# Editing a minibinder against a Niabella aldehyde dehydrogenase

Target sequence: MVYHNFIDLLNDLIRINNDRIAGYEKAVAELKEEQDNYLKSIFGKMIIISHDHNTDLARLVDFLGGEATTGTTGAGKLYRLWLDVKTIFTGITDKRTVLEVAEKVESAARNAYKEALNEPGLPDELSNLLIAQEATLTESEHQIRALRNASSG

Starting binder: SRERRRRLLRALRAGGPAAEAVLIDDAIYNSAEAIFYLEKRGPSPRIRRIVAELKPVLRDLHRRAAAL

Predicted complex (target, then binder):
């Protein structure tokens, strides 16, 4: 195994994206009002973006001779993100609270991509993919923030 | 894509009936794309559950669009 550190880095991002998928799936299932259907449409978009990101990350893991994870996050910074996602599942949830958690989830994912881009010696193919995926996360975070701000009262 | 995003953001800021049409159109697009993508990934219990949540969303949005 020549690319051990890069494989670990990519699998950490896959775990983060699996957390995003799980959180958004639960949010779609828990929002029961018809007035929430625009919000559910946005969460559906985030689910497919996260799946698409993981498809490309997994291809790079395979190319490097590694084994792509199917798991979720476990520790430290990622535990914090996981706690925020769990808030959606444990109580009566209004639209603004769900958007606040979603914004934190997207921001934490984007920050994980930024930290991964600081890894010394990243091959151009890895770096270019991570730059593109971070840009998509920035757009996602901005869209969610705009929805949250529009719901301010 | 960039133009679509700008139009959406303007609608969110503006509000009102004309903005509602833009938001509904965006939501239809997002829901239809998500259902299409997820169905292509193949049938699993997890995929079936989320698609079952999104299909009523798309139907409702089409109904609202027709009423504008």
């Amino acid at each position: 195994m020549v690319y051990h550190n890069f494989i670990d880095l990519l699998n950490d991002l896959i775990r983060i994206n699996n957390d995003r998928i799980a959180g958004y799936e639960k949010a779609v299932a828990e929002l029961k009002e018809e007035q929430d259907n625009y919000l559910k449409s946005i969460f559906g978009k985030m689910i497919i973006i996260s799946h698409d990101h993981n498809t490309d990350l997994a291809r790079l893991v395979d190319f490097l001779g590694g084994e792509a994870t199917t798991g979720t996050t476990g520790a430290g910074k990622l535990y914090r993100l996981w706690l925020d996602v769990k808030t959606i599942f444990t109580g009566i949830t209004d639209k603004r609270t769900v958007l606040e958690v979603a914004e934190k989830v997207e921001s934490a994912a984007r920050n994980a991509y930024k930290e991964a881009l600081n890894e010394p010696g990243l091959p151009d193919e890895l770096s270019n993919l991570l730059i593109a995926q971070e840009a998509t996360l920035t757009e996602s975070e901005h869209q969610i923030r705009a929805l949250r701000n529009a719901s301010s009262g | 894509s960039r133009e679509r995003r700008r139009r959406l953001l303007r609608a969110l800021r503006a509000g009102g009936p004309a903005a509602e049409a833009v938001l509904i159109d965006d939501a239809i697009y997002n829901s239809a794309e998500a259902i299409f993508y997820l169905e292509k990934r193949g049938p699993s219990p997890r995929i079936r559950r989320i698609v079952a949540e999104l299909k009523p969303v798309l139907r409702d949005l089409h109904r609202r669009a027709a009423a504008l």

The site on this Niabella aldehyde dehydrogenase is helical. It mixes nonpolar and aromatic residues, such as Val28, Tyr38, Ile48 and Leu147, with charged ones, such as Glu25, Lys45 and Asp52. The binder, 68 residues long, meets it with three helices.

Nothing here has been made or tested; all structures and binding effects are predictions. Each design edits the parent sequence, meaning the best binder so far. Residues belong to the binder unless marked as the target's.

## Design 1: p.Leu8Phe, p.Ala27Leu, p.Arg41Glu

Q: Is this variant a predicted improvement over the parent sequence?

A: No, it is a large step backward, with no reliable binding arrangement. In the parent, Leu8, Ala27 and Arg41 rest against target Gln143, Tyr38 and His51, respectively. Added bulk or reversed charge could be responsible.

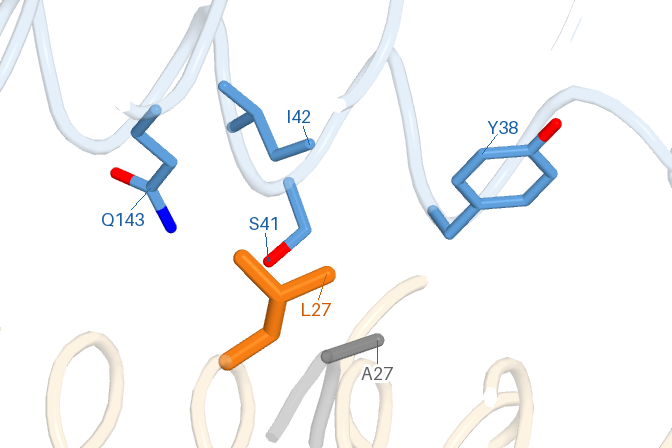
The p.Ala27Leu edit near target Tyr38 and Ser41, with the old side chain gray, the new one orange and target residues blue. These views use one predicted model apiece and draw its polar contacts as dashes; the text goes by what most predictions agree on, which may be fewer bonds.

## Design 2: p.Arg5Gln

Q: Does this edit weaken the modelled interaction?

A: Yes, greatly, leaving the binder's placement uncertain. Arg5 in helix 1 only grazes target Glu139. Losing a positive charge near that acid may matter, but so faint a contact hardly explains the drop.

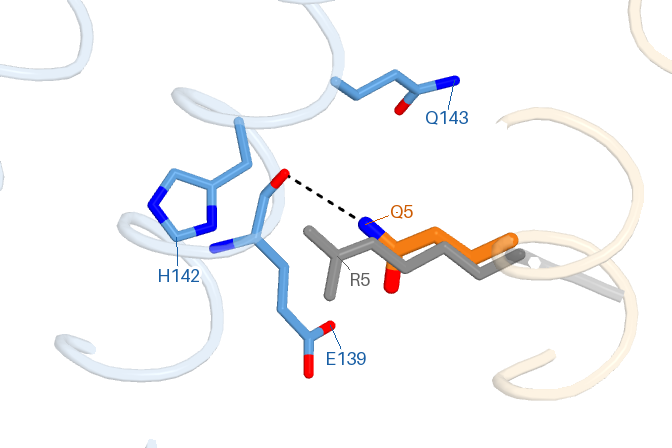
The p.Arg5Gln edit near target Glu139, His142 and Gln143.

## Design 3: p.Leu12Phe, p.Arg46Glu, p.Asp60Glu

Q: True or false: these edits strengthen predicted binding.

A: False; it gets far weaker, and no dependable complex emerges. In the parent, Leu12 meets target Leu147, Asp60 hydrogen-bonds to target Asn37, and Arg46 forms a salt bridge with target Glu25. Turning that attraction into repulsion is one plausible cause.

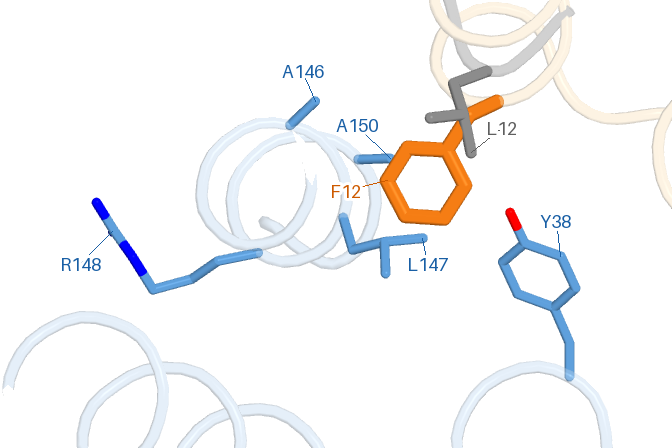
The p.Leu12Phe edit near target Ala146, Leu147 and Ala150, overlaid on the parent's pose.

## Design 4: p.Ile24Leu, p.Ser31Ala, p.Tyr37Lys

Q: Do these edits improve predicted binding?

A: Yes, and this becomes the parent sequence. In helix 2, Tyr37 lies against target Ile48, His51 and Asp52, hydrogen-bonding to the last one's backbone. Lys37 keeps the Ile48 contact and forms a salt bridge with Asp52, as suits a long carbon chain with a positive tip. Position 24 still has no steady partner, and 31 still brushes target Ser41. The bridge may explain the gain, though no edit is isolated.

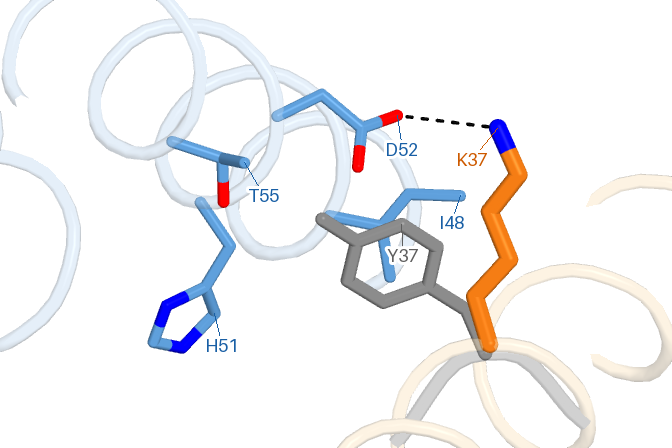
The p.Tyr37Lys edit near target Ile48, His51 and Asp52.

## Design 5: p.Asn30Asp, p.Phe36Arg, p.Ile50Leu

Q: Could you tell me whether these edits improve predicted affinity?

A: No, it drops steeply, and the pose becomes unreliable. In the parent, Asn30 touches target Ser41 and Lys45, Phe36 has no lasting partner, and Ile50 sits against target Glu25, Val28 and Ile47. Changes in shape and charge cannot be separated here.

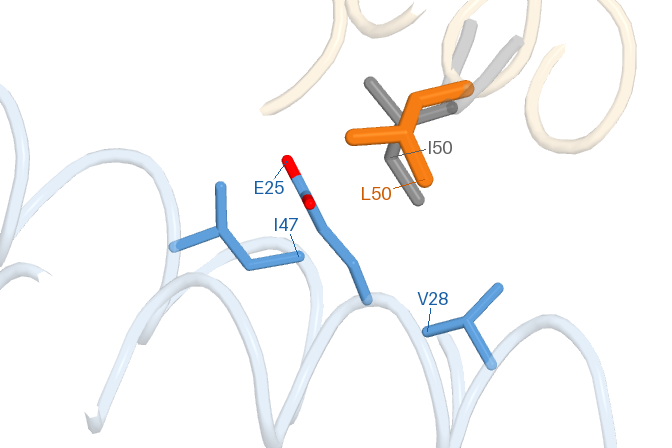
The p.Ile50Leu edit near target Glu25, Val28 and Ile47, overlaid on the parent's pose.

## Design 6: p.Glu53Leu

Q: Where does this variant's predicted binding land relative to the parent sequence?

A: Below it. Like glutamate, leucine in helix 3 contacts target Val28 and Ala29, seemingly a good nonpolar match. Elsewhere, Arg49 gains a salt bridge to target Glu25, but Arg41 loses its hydrogen bond to target His51 and Glu33 leaves target Ile48. The cost may lie in these wider adjustments.

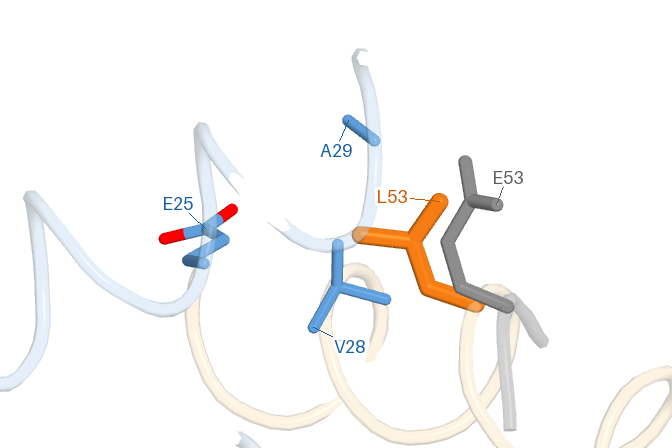
The p.Glu53Leu edit near target Val28 and Ala29.

## Design 7: p.Arg41Gln, p.Glu53Asn, p.Val57Gln

Q: Is this variant expected to bind better than the parent sequence?

A: No, it is a major step backward, without a trustworthy pose. The edits replace side chains that meet target His51 (Arg41), Val28 and Ala29 (Glu53), and Asn37 and Lys40 (Val57). Three polar amides may reproduce that packing poorly.

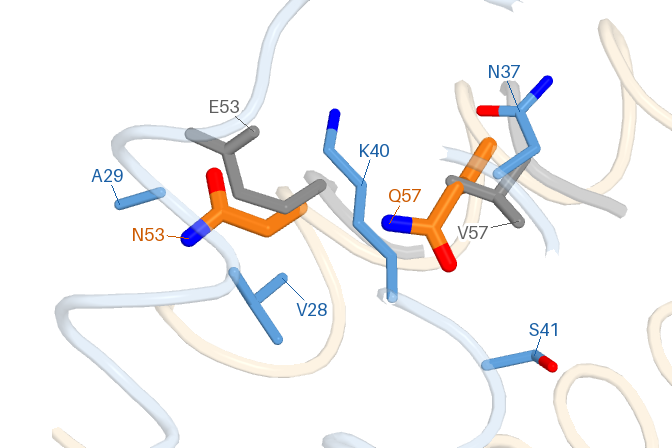
The p.Val57Gln and p.Glu53Asn edits near target Val28, Ala29, Asn37 and Lys40.

## Design 8: p.Arg5Gln, p.Leu23Asn, p.Ile50Ala

Q: Do these edits weaken the predicted interaction?

A: Yes, severely. Ala50 loses isoleucine's contacts with target Val28 and Ile47 and only skims target Glu25, probably leaving a gap. Asn23 still meets target Tyr38, but with a polar group. Gln5, already costly alone, no longer reaches target Glu139.

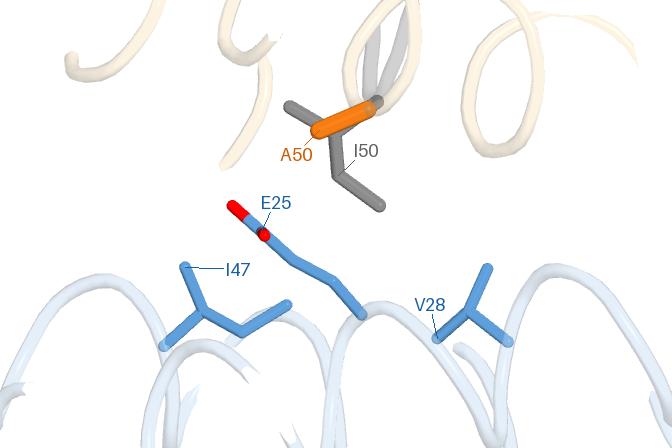
The p.Ile50Ala edit near target Glu25, Val28 and Ile47.

## Design 9: p.Arg41His, p.Arg46Trp, p.Ile50Val

Q: True or false: these edits strengthen modelled binding.

A: False; it gets weaker. His41 preserves the hydrogen bond and packing with target His51. Trp46 trades the salt bridge to target Glu25 for contact with target Ile21 and Ile47, while the shorter Val50 loses target Val28. The new nonpolar contacts apparently do not repay the losses.

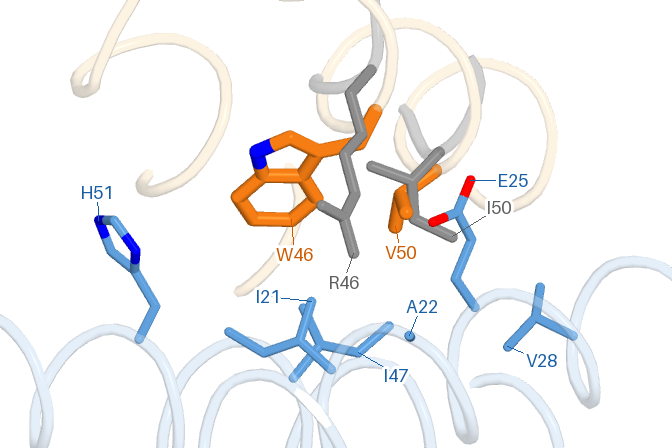
The p.Arg46Trp and p.Ile50Val edits near target Ile21, Glu25, Val28 and Ile47.

## Design 10: p.Val57Ser

Q: Does this edit improve predicted binding?

A: No, it makes it far worse, and no convincing pose remains. Val57 nestles against target Asn37 and Lys40. Even polar residues offer carbon surface, which small, polar serine probably covers poorly.

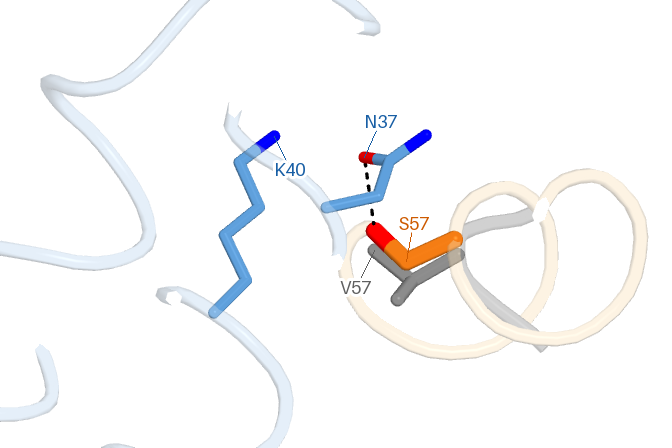
The p.Val57Ser edit near target Asn37 and Lys40.

## Design 11: p.Leu8Trp

Q: Would you tell me whether this edit raises computed affinity?

A: Yes, it improves, giving a new parent sequence. Leu8 in helix 1 only brushes target Tyr38 and Gln143. Trp8 presses against both, reaches target Ala146 and Leu147, and hydrogen-bonds to that tyrosine. Its broad ring system, with an NH donor, seems to fill unused space. Arg5 also gains a salt bridge to target Glu139, although Asp26 loses its hydrogen bond to target Tyr38.

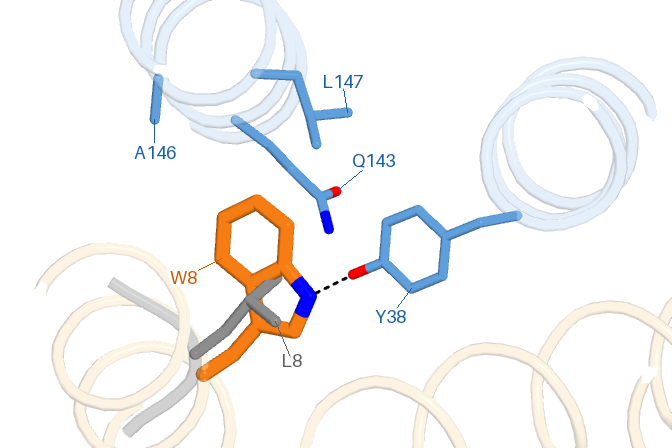
The p.Leu8Trp edit near target Tyr38, Gln143, Ala146 and Leu147.

## Design 12: p.Asp60Gly

Q: Where does this variant stand against the parent sequence in predicted binding?

A: On par, so the edit is not kept. Glycine gives up a hydrogen bond to target Asn37, and Arg64 loses one to the backbone of target Glu34. Removing Asp60's negative charge from beside that glutamate may offset these losses.

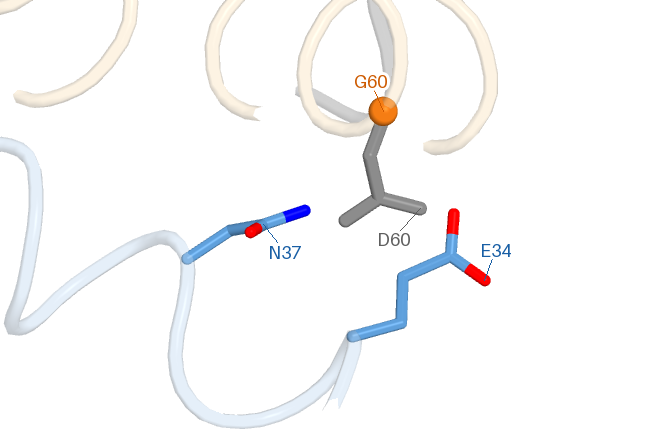
The p.Asp60Gly edit near target Glu34 and Asn37.

## Design 13: p.Trp8Tyr

Q: Is this variant a predicted improvement on the parent sequence?

A: No, it is a step backward. Tyr8 keeps target Gln143 but loses target Tyr38, Ala146 and Leu147, and Arg5's salt bridge disappears. A single aromatic ring appears unable to span this patch.

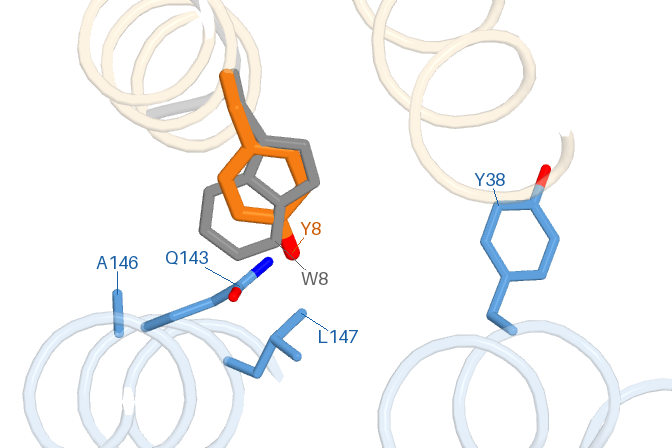
The p.Trp8Tyr edit near target Tyr38, Gln143, Ala146 and Leu147.

## Design 14: p.Leu38Val, p.Ile50Lys, p.Glu53Phe

Q: Do these edits weaken the computed interaction?

A: Yes, sharply. Lys50 gains a salt bridge to target Glu25 but abandons target Val28 and Ile47. Phe53 exchanges target Ala29 for target Lys40, and position 38 stays marginal. The new charge pair may be a poor substitute for nonpolar packing.

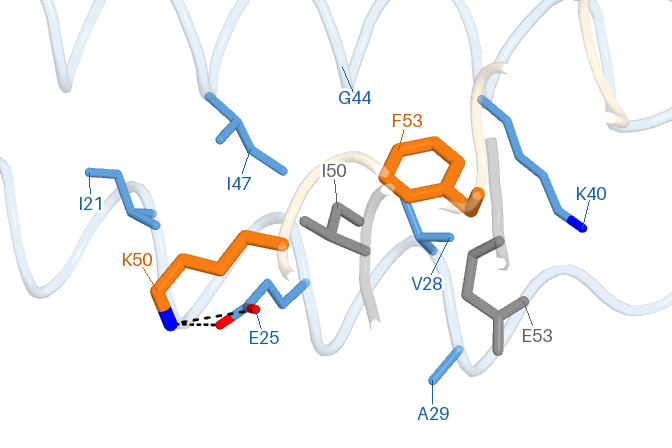
The p.Ile50Lys and p.Glu53Phe edits near target Glu25, Val28, Lys40 and Ile47.

## Design 15: p.Leu9Tyr, p.Ala19Gly, p.Arg41Phe

Q: True or false: these edits strengthen predicted binding.

A: False; it gets much weaker. The binder shifts, and none of the new residues holds a steady target contact. Phe41 lacks arginine's hydrogen bond to target His51, and Trp8 slips off target Tyr38 and Ala146. Glycine may also loosen helix 2.

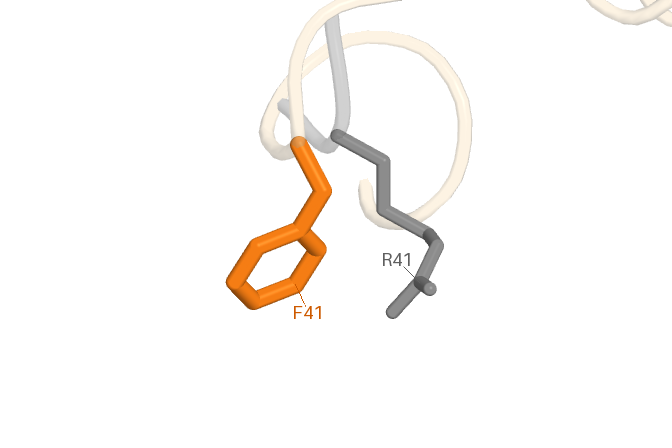
The p.Arg41Phe edit, with the old binder overlaid on the new pose and no target residue close enough to draw.

## Design 16: p.Arg41Ile

Q: Does this edit improve modelled binding?

A: No, it makes it much worse, with no credible docking. Isoleucine is shorter and cannot donate arginine's side-chain hydrogen bond to target His51. This lone edit suggests that reach and polarity matter at this end of helix 2.

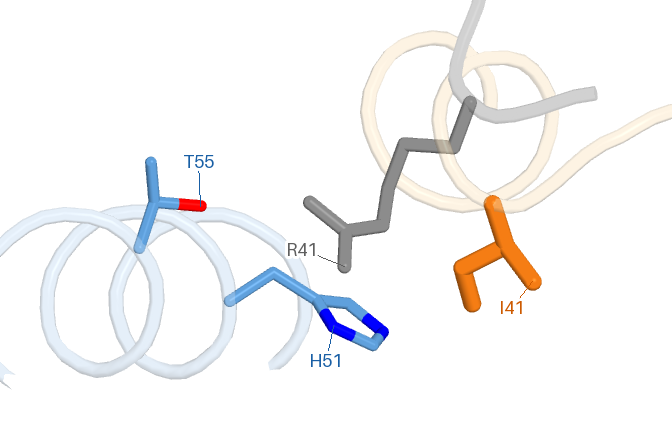
The p.Arg41Ile edit near target His51 and Thr55, overlaid on the parent's pose.

## Design 17: p.Leu54Tyr

Q: Could you say whether this edit improves expected affinity?

A: No, it falls heavily. Leu54 grazes target Val28, Lys40 and Gly44; tyrosine packs against them all and hydrogen-bonds to the backbone of the latter two. Yet Trp8 loses target Tyr38 and Ala146, and Glu33 loses target Ile48. The ring may act as a wedge, disturbing distant contacts.

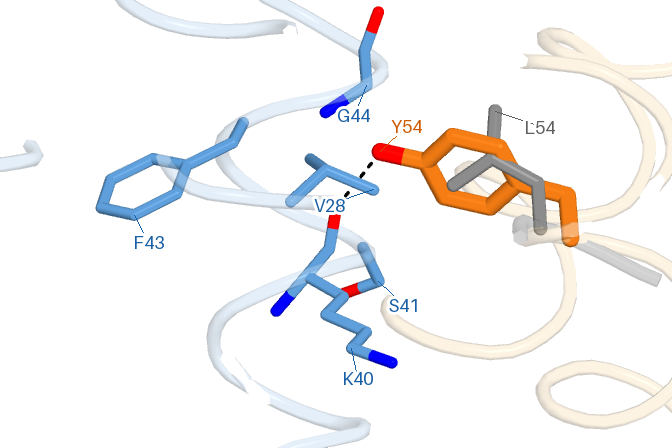
The p.Leu54Tyr edit near target Val28, Lys40 and Gly44.

## Design 18: p.Arg46Ser, p.Val57Leu, p.Leu61His

Q: Where does predicted binding land relative to the parent sequence?

A: Far below it. Leu57 keeps valine's partners, and His61 turns a faint contact with target Ser41 into a hydrogen bond. Ser46, however, loses the salt bridge to target Glu25, a plausible but unisolated cause.

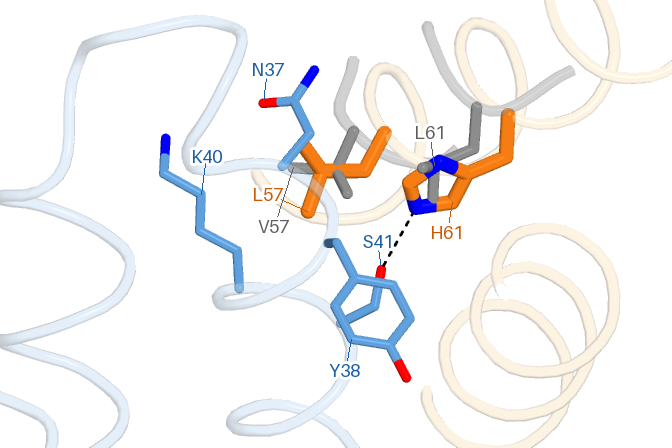
The p.Val57Leu and p.Leu61His edits near target Asn37, Lys40 and Ser41.

## Design 19: p.Ala27Ser, p.Asn30Arg, p.Glu53Gln

Q: Is this variant predicted to improve on the parent sequence?

A: No, it is a long step backward. Arg30 gains a hydrogen bond to target Gln143 but brings positive charge close to target Lys45. Ser27 loosens the contact with target Tyr38, while Gln53 keeps glutamate's partners. Repulsion and poorer packing may both contribute.

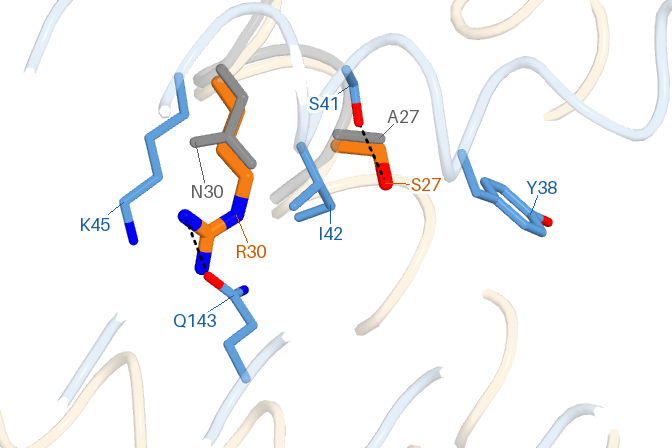
The p.Asn30Arg and p.Ala27Ser edits near target Tyr38, Lys45 and Gln143.

## What the target wants

Design 11 is the best overall, carrying p.Leu8Trp, p.Ile24Leu, p.Ser31Ala and p.Tyr37Lys. It is predicted to bind far better than the start, with a confidently modelled interface.

Final binder: SRERRRRWLRALRAGGPAAEAVLLDDAIYNAAEAIFKLEKRGPSPRIRRIVAELKPVLRDLHRRAAAL

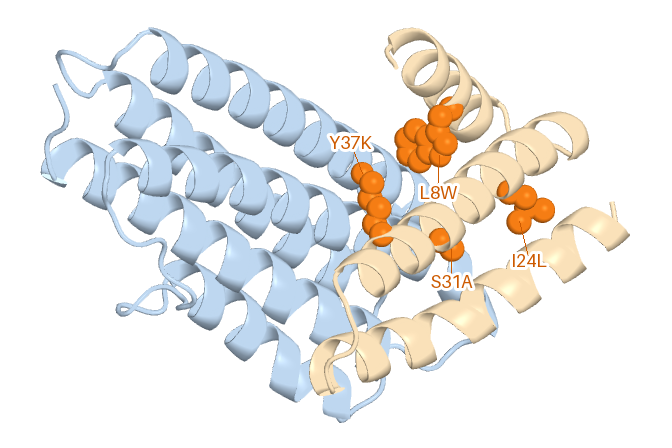
The final complex, with the target pale blue, the binder pale orange and side chains differing from the start as orange spheres.

The predictions favor tryptophan at position 8, spanning target Tyr38, Gln143, Ala146 and Leu147. They also favor a nonpolar Val57, a long hydrogen-bonding Arg41 at target His51, and Glu53 over leucine. Positive side chains facing target acids recur: Arg5 at Glu139, Lys37 at Asp52 and Arg46 at Glu25. Support for Lys37, Arg46 and the nonpolar Ile50 comes only from combined edits. Position 60 tolerates glycine.

The predictions disfavor tyrosine at 54, serine at 57 and, less certainly, positive charge beside target Lys45. New local contacts are not enough: several designs gain them, lose others such as Glu33 against target Ile48, and are predicted to bind worse.